# Mutations in an antibody Fv designed against a DUF1858 domain-containing protein

The target is a DUF1858 domain-containing protein from Oscillospiraceae.

Target sequence: MKYNSQTKLTDILAEYPWLPEELIKLDSRFKIVNTPIGKMMIKNATLADLSEKAGLSTDELLQKLREMVDRHNGI

Starting Fv, with the heavy chain (HC) and light chain (LC) each numbered sequentially: VH: QVQLQESGPGLVKPSQTLSLTCSFSGFSLNTFFPVDGWIRQPSGKGLEWLAHIFQDDSKVYNPSLKSRLTISKDTSKNQVSLKITSVTAADTAVYFCARADDRVDSFDSWGQGTLVTVSS VL: DIQMTQSTSSLSASVGDRVTITCRASQSINGALNWYQQKPGKAVKLLIYWTSSLLSGVPSRFSGSGSGTDYTLTISSLQQEDFATYFCQQGGSYPFTFGQGTKLEIK

Folding the sequences together gives this model.
Amino acid sequence: MKYNSQTKLTDILAEYPWLPEELIKLDSRFKIVNTPIGKMMIKNATLADLSEKAGLSTDELLQKLREMVDRHNGI
Amino acid sequence: QVQLQESGPGLVKPSQTLSLTCSFSGFSLNTFFPVDGWIRQPSGKGLEWLAHIFQDDSKVYNPSLKSRLTISKDTSKNQVSLKITSVTAADTAVYFCARADDRVDSFDSWGQGTLVTVSS
Amino acid sequence: DIQMTQSTSSLSASVGDRVTITCRASQSINGALNWYQQKPGKAVKLLIYWTSSLLSGVPSRFSGSGSGTDYTLTISSLQQEDFATYFCQQGGSYPFTFGQGTKLEIK
């Protein structure tokens, strides 16, 4: 993936529009991304912001994302 | 666990500006990007959402009151404030501050409320 | 604006009863429906979000269901501490709106 710590979460969701539904299956807290509040919360957020809140490095987040993309594509 | 406490004037005269402050204490470790706001309740009536302020200083107001409302925050004091201009008796209510959590699209932490009476 | 209607303003019940409180939206809110409990002099408590998801620490006797425009809160066996006013709220679009409330009173 060509993502880095400055990549906006909204750009990732635009490339993988199925991703919110897969995230919700893993943890129902992700339902918020489809709400008016959630859309406002993340509109300017980056992977660096998510890394800080999750306590994971950008590389760890990208690895998890790659695994989800591979699983979704049947790999 | 975050605690919210409202502070307000108690009594305000018609046509004046009502100012409210919400002070936050404690920790909310599970909130992705906290969203703070104000809800009011006139005596014996339902709840009315007034405004939200987001971490990036974006704001959303109830359109029915938008011209009279100003929400702001002071992150150095852990405070969120609301101003309502040109008050009338219809603005008499208990005012609550509340926080939305990343688990919900709603208000999962509330203050106890502060009564504001608009009377001449 | 989406109007939320709780058709019953007051409901009398006894400890141990099963109680159902209803809420109707003026248009579909796609499950973005929350339930709150309010007692005099106390902070409002969120009980249920997204129609049926129980907030951590809320007793399992509380449940929610519904879809589209019609939603319900059920308390399977009332306890003394459940006598309060219950509000629904839609989170599907701004401005967020609340029902008028249903006061649950001891019989």

All structures and binding changes come from a model's prediction of each variant's interface, not from measurement.

## Trial 1: HC Phe54→Tyr and LC Tyr49→Arg

HC Phe54→Tyr with LC Tyr49→Arg is expected to weaken binding, so the starting design stays. In CDR-H2, HC Phe54 rests on target Ile37, Met40 and Met41, a nonpolar helical patch where an added hydroxyl may be costly to bury. LC Tyr49, in the framework, has no consistent target contact. The variant cannot be placed reliably on the target, leaving the cause uncertain.

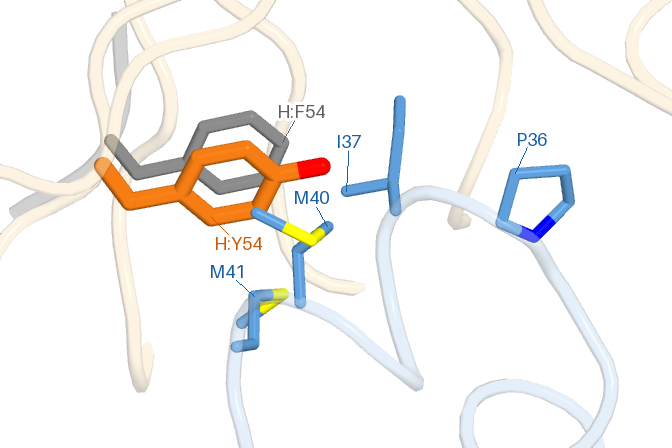
HC Phe54→Tyr near target Pro36, Ile37, Met40 and Met41, with the old side chain gray, the new one orange and target residues blue. Throughout, dashed lines are the polar contacts of just the one model drawn; the description keeps to bonds found in a majority of the models.

## Trial 2: HC Arg103→Tyr and LC Gly92→His

For HC Arg103→Tyr with LC Gly92→His, the predicted change in binding is negligible, and neither is kept. Tyrosine gives up the CDR-H3 arginine's contact with target Arg29, while histidine, like glycine, only grazes target Pro36. HC Phe32 also stops packing against target Lys53. The lost contacts appear to contribute little here.

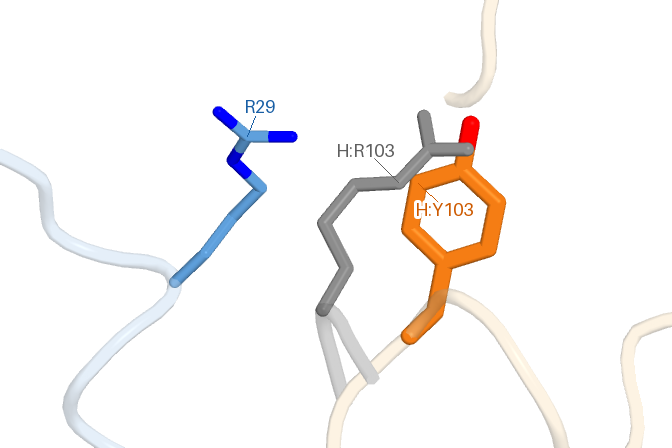
HC Arg103→Tyr near target Arg29.

## Trial 3: HC Phe32→Val

The prediction classes HC Phe32→Val as affinity-neutral, and it is not adopted. The CDR-H1 phenylalanine lies against target Lys53 and makes a backbone hydrogen bond to it; valine touches target Glu52 and Lys53 without that bond. HC Asp102 gains a salt bridge to the same lysine and HC Asp105 leaves target Thr35, so gains and losses may cancel.

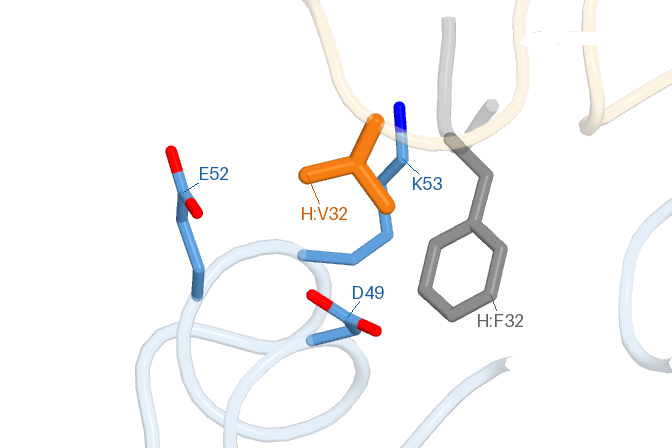
HC Phe32→Val near target Asp49, Glu52 and Lys53, with the old binder superposed on the new pose.

## Trial 4: HC Gln55→Trp

The HC Gln55→Trp variant is predicted to bind far better and becomes the best design so far. Glutamine scarcely reaches target Lys53, whereas tryptophan hydrogen-bonds to the backbone of target Met41 and covers target Asn44, Ala45 and Asp49. The indole probably suits this site by combining a broad packing face with a hydrogen-bond donor. Elsewhere, HC Val60 meets target Met40, and HC Arg103 stops packing against target Arg29.

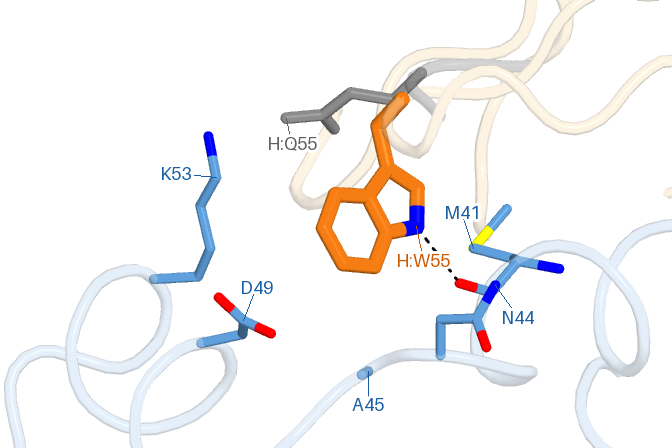
HC Gln55→Trp near target Met41, Asn44, Ala45, Asp49 and Lys53.

## Trial 5: HC Arg103→Met and LC Trp50→Glu

With HC Arg103→Met and LC Trp50→Glu, the modelled complex seems about as tightly bound, and neither is kept. Methionine packs against target Arg29, removing a close pairing of positive charges. In CDR-L2, however, tryptophan spans target Lys31 and Thr35, while glutamate only brushes the latter. HC Asp105 trades a hydrogen bond to target Thr35 for contact with target Ile32. Reduced repulsion may offset the lost aromatic packing.

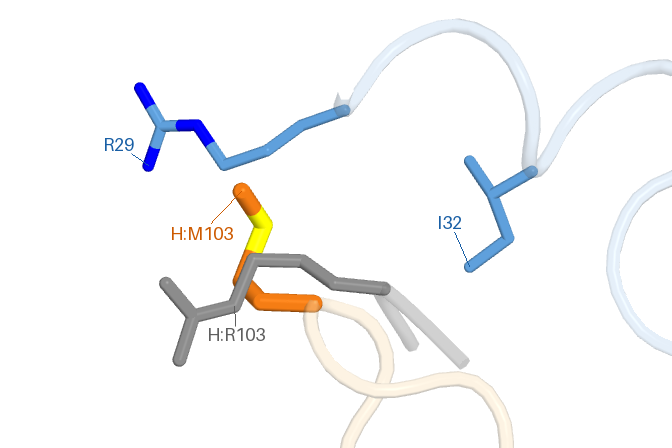
HC Arg103→Met near target Arg29 and Ile32.

## Trial 6: HC Asp56→Thr and LC Phe96→Arg

HC Asp56→Thr with LC Phe96→Arg is expected to weaken binding greatly, and both are discarded. Beforehand, HC Asp56 hydrogen-bonds to target Asn44, and LC Phe96, in CDR-L3, sits against target Pro36 and Ile37. Threonine could break that bond, and arginine would bring charge to a nonpolar surface, but the variant's placement is too uncertain to confirm either explanation.

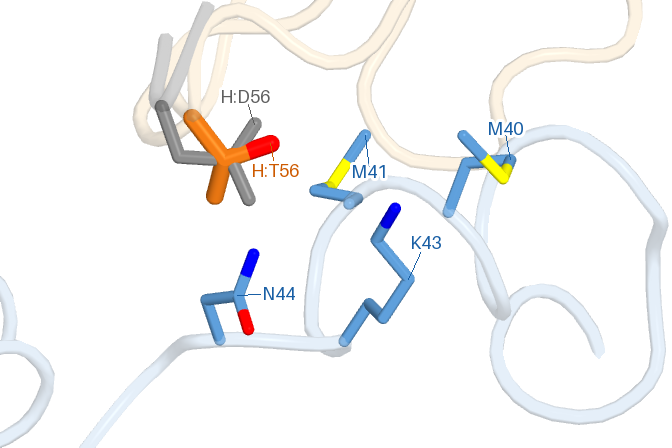
HC Asp56→Thr near target Met40, Met41, Lys43 and Asn44, with the variant superposed on the earlier pose.

## Trial 7: HC Phe54→Ser and LC Phe96→Tyr

For HC Phe54→Ser with LC Phe96→Tyr, the computed change in binding is a large decrease, so neither is retained. Serine reduces the ring's packing against target Ile37, Met40 and Met41 to a glancing contact with Met40. LC Tyr96 loses target Pro36 but keeps Ile37 and hydrogen-bonds to its backbone. Stripping cover from the hydrophobic patch seems the likelier cause, although the mutations are not separated.

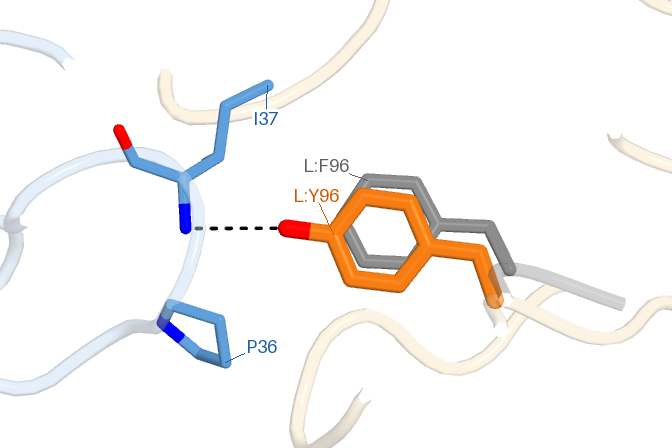
LC Phe96→Tyr near target Pro36 and Ile37.

## Trial 8: HC Phe33→Gly and HC Asp102→Ala

The prediction classes HC Phe33→Gly with HC Asp102→Ala as affinity-enhancing, and both join the best design so far. Glycine largely gives up the ring's contacts with target Met41 and Lys53, but neighbouring HC Phe32 now reaches target Met41 and Ala45.

Where HC Asp102 packs only against target Met41, alanine adds target Ile32 and Ile37 and a backbone hydrogen bond to target Thr35, which loses its bond to HC Asp105. The smaller side chains may let both loops settle against the nonpolar surface, though this trial cannot apportion the gain.

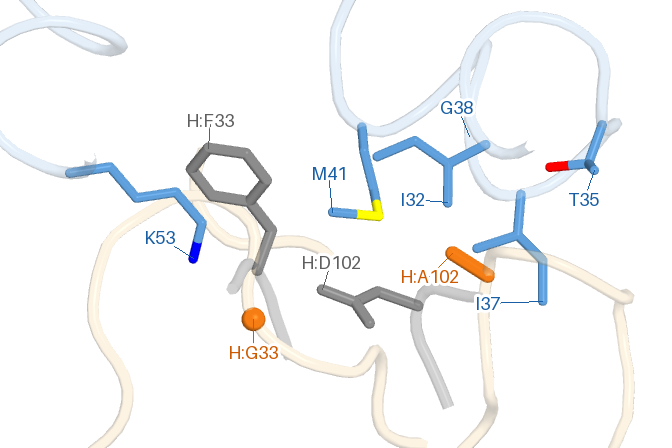
HC Asp102→Ala and HC Phe33→Gly near target Ile32, Thr35, Ile37, Met41 and Lys53, with the old binder superposed on the new pose.

## Trial 9: HC Arg103→Tyr

The HC Arg103→Tyr variant shows no clear gain or loss in predicted binding and is set aside. Arginine contacts target Arg29 and Ile32, while tyrosine contacts target Arg29 and Lys53. The even exchange suggests that this position does not depend on a positive charge.

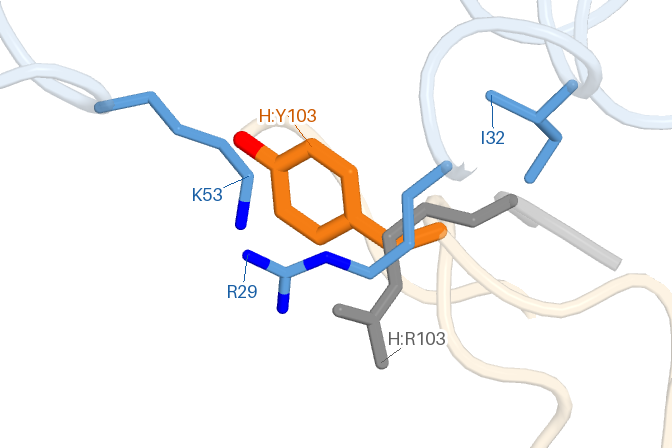
HC Arg103→Tyr near target Arg29, Ile32 and Lys53, with the old binder superposed on the new pose.

## Trial 10: HC Arg103→Leu and LC Phe96→Ile

With HC Arg103→Leu and LC Phe96→Ile, the predicted complex seems about as tight as before, and neither is carried forward. Leucine keeps target Ile32 but loses Arg29; isoleucine keeps target Ile37 but loses Pro36. LC Trp50 gains contact with target Lys31. Preserving nonpolar packing on the two target isoleucines may be sufficient.

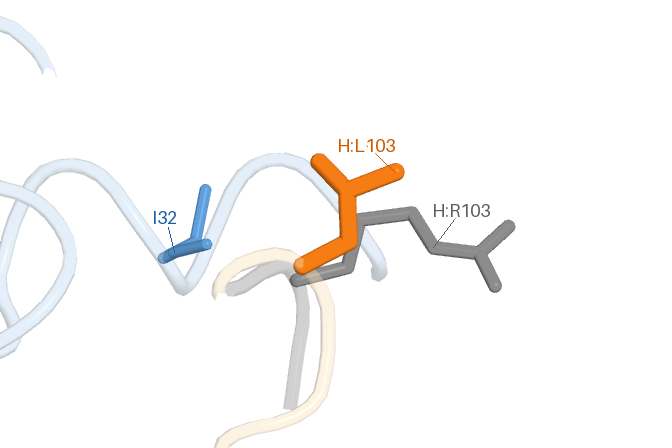
HC Arg103→Leu near target Ile32, with the old binder superposed on the new pose.

## Trial 11: HC Ala102→Asp and LC Gly91→Phe

HC Ala102→Asp with LC Gly91→Phe is expected to improve binding, and the variant becomes the best design so far. The restored aspartate loses alanine's contacts with target Ile32, Thr35 and Ile37, but keeps Met41 and forms a salt bridge with target Lys53. In CDR-L3, a glycine that hardly reaches target Pro36 becomes a ring resting on target Thr35.

HC Asp105 shifts from target Thr35 and Ile37 to Ile32, LC Trp50 gains target Lys31, and LC Phe96 loses target Pro36. The charge pair, the added ring or both could explain the gain.

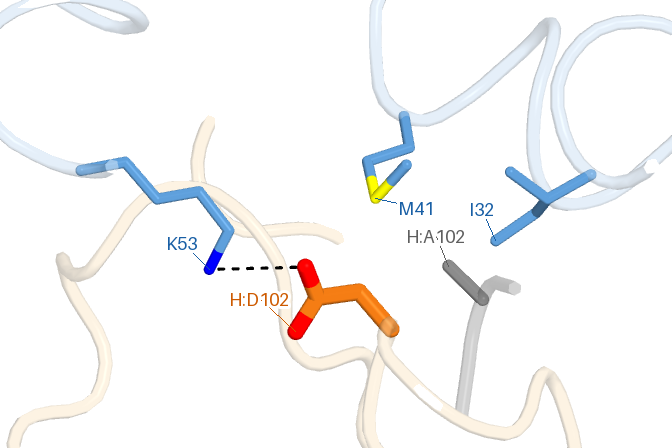
HC Ala102→Asp near target Ile32, Met41 and Lys53, with the old binder superposed on the new pose.

## Trial 12: HC Gly33→Phe

For HC Gly33→Phe, the predicted change in binding is a decrease, so glycine stays. The restored ring contacts target Met41, Ala45, Asp49 and Lys53, much more than glycine does, but HC Phe32 loses target Met41, Ile42 and Ala45. This single reversion supports a benefit from glycine itself, probably because the adjacent rings compete for one surface.

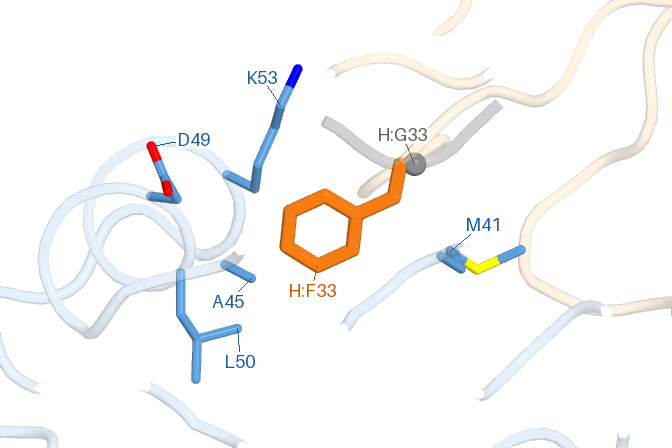
HC Gly33→Phe near target Met41, Ala45, Asp49, Leu50 and Lys53.

## Trial 13: HC Asp56→Tyr and HC Asp102→Phe

The prediction classes HC Asp56→Tyr with HC Asp102→Phe as strongly affinity-reducing, and both are rejected. Tyrosine exchanges the hydrogen bond to target Asn44 for one to the backbone of target Met40, and lies against Met40 and Lys43. Phenylalanine keeps target Met41 and adds Ile32, but forfeits the salt bridge to target Lys53. HC Ser58 also loses its hydrogen bond to target Lys43, and HC Phe32 and HC Val60 lose methionine contacts. The added rings apparently cannot repay these losses.

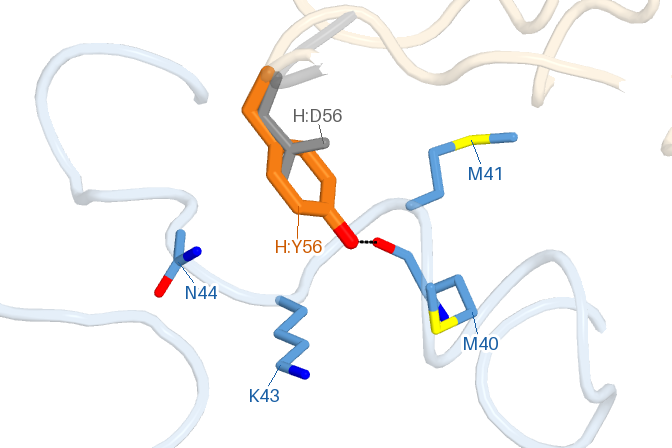
HC Asp56→Tyr near target Met40, Met41, Lys43 and Asn44.

## Trial 14: HC Val35→Trp and HC Ser58→Trp

The variant with HC Val35→Trp and HC Ser58→Trp is predicted to bind worse and is dropped. HC Trp35 contacts target Ile37, as valine already does. HC Trp58 replaces serine's hydrogen bond to target Lys43 with packing against target Met40 and Lys43. The missing bond or crowding may be responsible, despite a new contact between LC Trp50 and target Ile32.

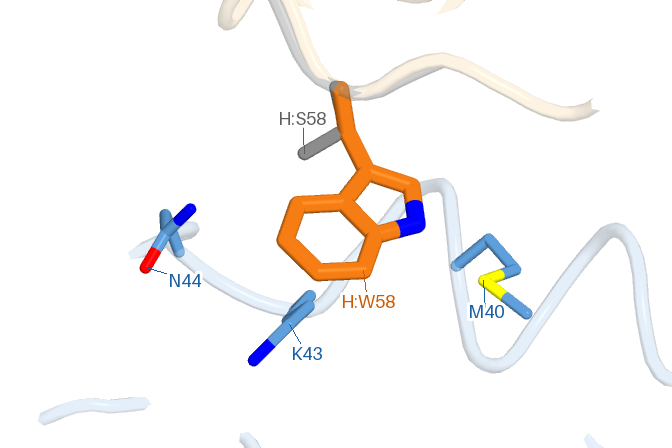
HC Ser58→Trp near target Met40, Lys43 and Asn44.

## Trial 15: HC Phe32→Tyr and HC Asp56→His

With HC Phe32→Tyr and HC Asp56→His, the modelled complex seems far more loosely bound, and neither is kept. Tyrosine retains target Asp49 and Lys53 but loses Met41, Ile42, Ala45 and the backbone bond to Lys53, perhaps because its hydroxyl suits the nonpolar site poorly. Histidine bonds to the backbone of target Met40 instead of to Asn44. HC Trp55 loses target Asn44, and HC Ser58 loses its bond to target Lys43, suggesting a wider disturbance of CDR-H2.

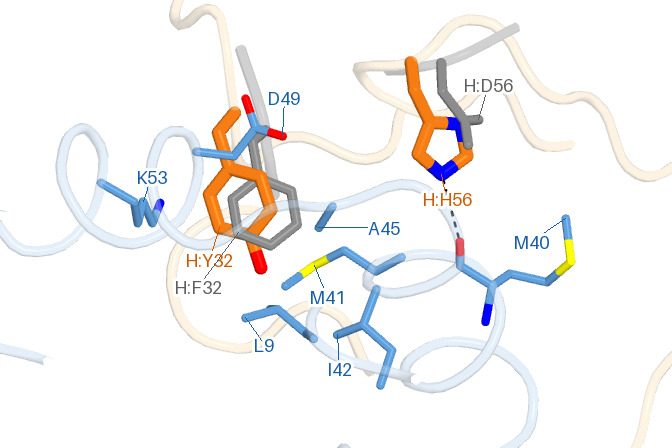
HC Phe32→Tyr and HC Asp56→His near target Met40, Met41, Ile42, Ala45, Asp49 and Lys53.

## Trial 16: HC Trp55→Arg and HC Asp102→Glu

HC Trp55→Arg with HC Asp102→Glu is expected to weaken binding, and the best design so far stands. Arginine forms a salt bridge with target Asp49 but loses tryptophan's packing and its bond to the backbone of target Met41. HC Phe32 also loses target Ile42. Glutamate preserves aspartate's contacts with target Met41 and Lys53, making removal of the indole the more plausible cause.

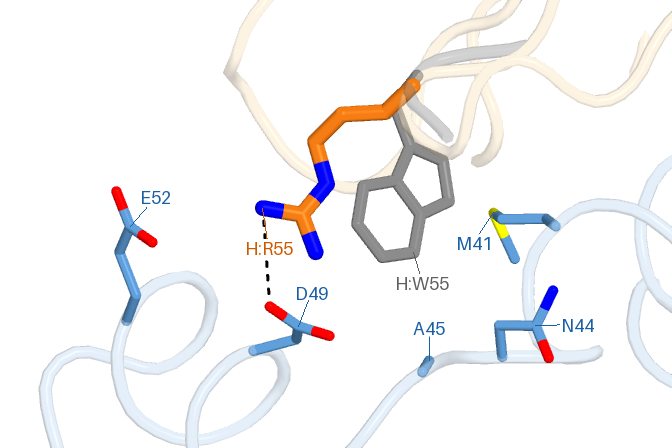
HC Trp55→Arg near target Met41, Asn44, Ala45, Asp49 and Glu52.

## Final design and target preferences

The best design overall comes from trial 11 and is predicted to bind far better than the start, with a confidently modelled interface. It carries HC Phe33→Gly, HC Gln55→Trp and LC Gly91→Phe.

Final Fv: VH: QVQLQESGPGLVKPSQTLSLTCSFSGFSLNTFGPVDGWIRQPSGKGLEWLAHIFWDDSKVYNPSLKSRLTISKDTSKNQVSLKITSVTAADTAVYFCARADDRVDSFDSWGQGTLVTVSS VL: DIQMTQSTSSLSASVGDRVTITCRASQSINGALNWYQQKPGKAVKLLIYWTSSLLSGVPSRFSGSGSGTDYTLTISSLQQEDFATYFCQQFGSYPFTFGQGTKLEIK

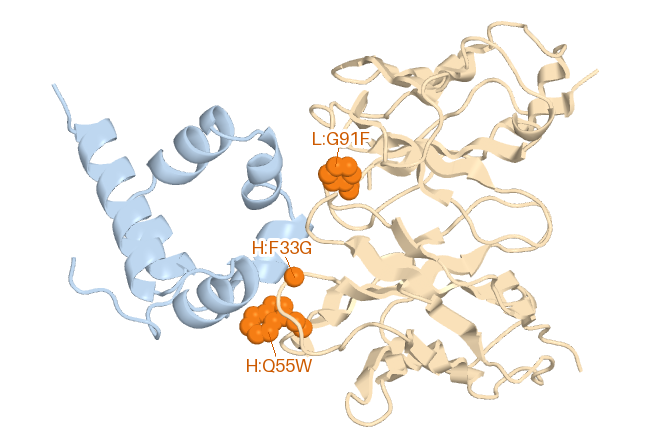
The final complex, with the target pale blue, the binder pale orange and side chains that differ from the start as orange spheres.

The predictions favor hydrophobic cover over target Ile37, Met40 and Met41, supplied by HC Phe54, HC Phe32, HC Val35, HC Val60 and LC Phe96. The clearest individual preferences are tryptophan at HC 55, which both packs and bonds to the target backbone, and glycine at HC 33, which appears to leave room for HC Phe32. LC Trp50, LC Phe91 and LC Tyr94 extend aromatic contact across target Lys31, Thr35 and Pro36.

Around this core, the predictions favor short polar partners: HC Asp56 for target Asn44, HC Ser58 for target Lys43 and HC Asp102 for target Lys53, although alanine at HC 102 also features in an improved design. HC 103 tolerates several side chains without evident gain.

The predictions disfavor a second ring at HC 33. On the less certain evidence of paired mutations, they also argue against bulky replacements for the short polar residues, arginine at HC 55 or LC 96, and hydroxyl-bearing side chains at HC 32 or HC 54.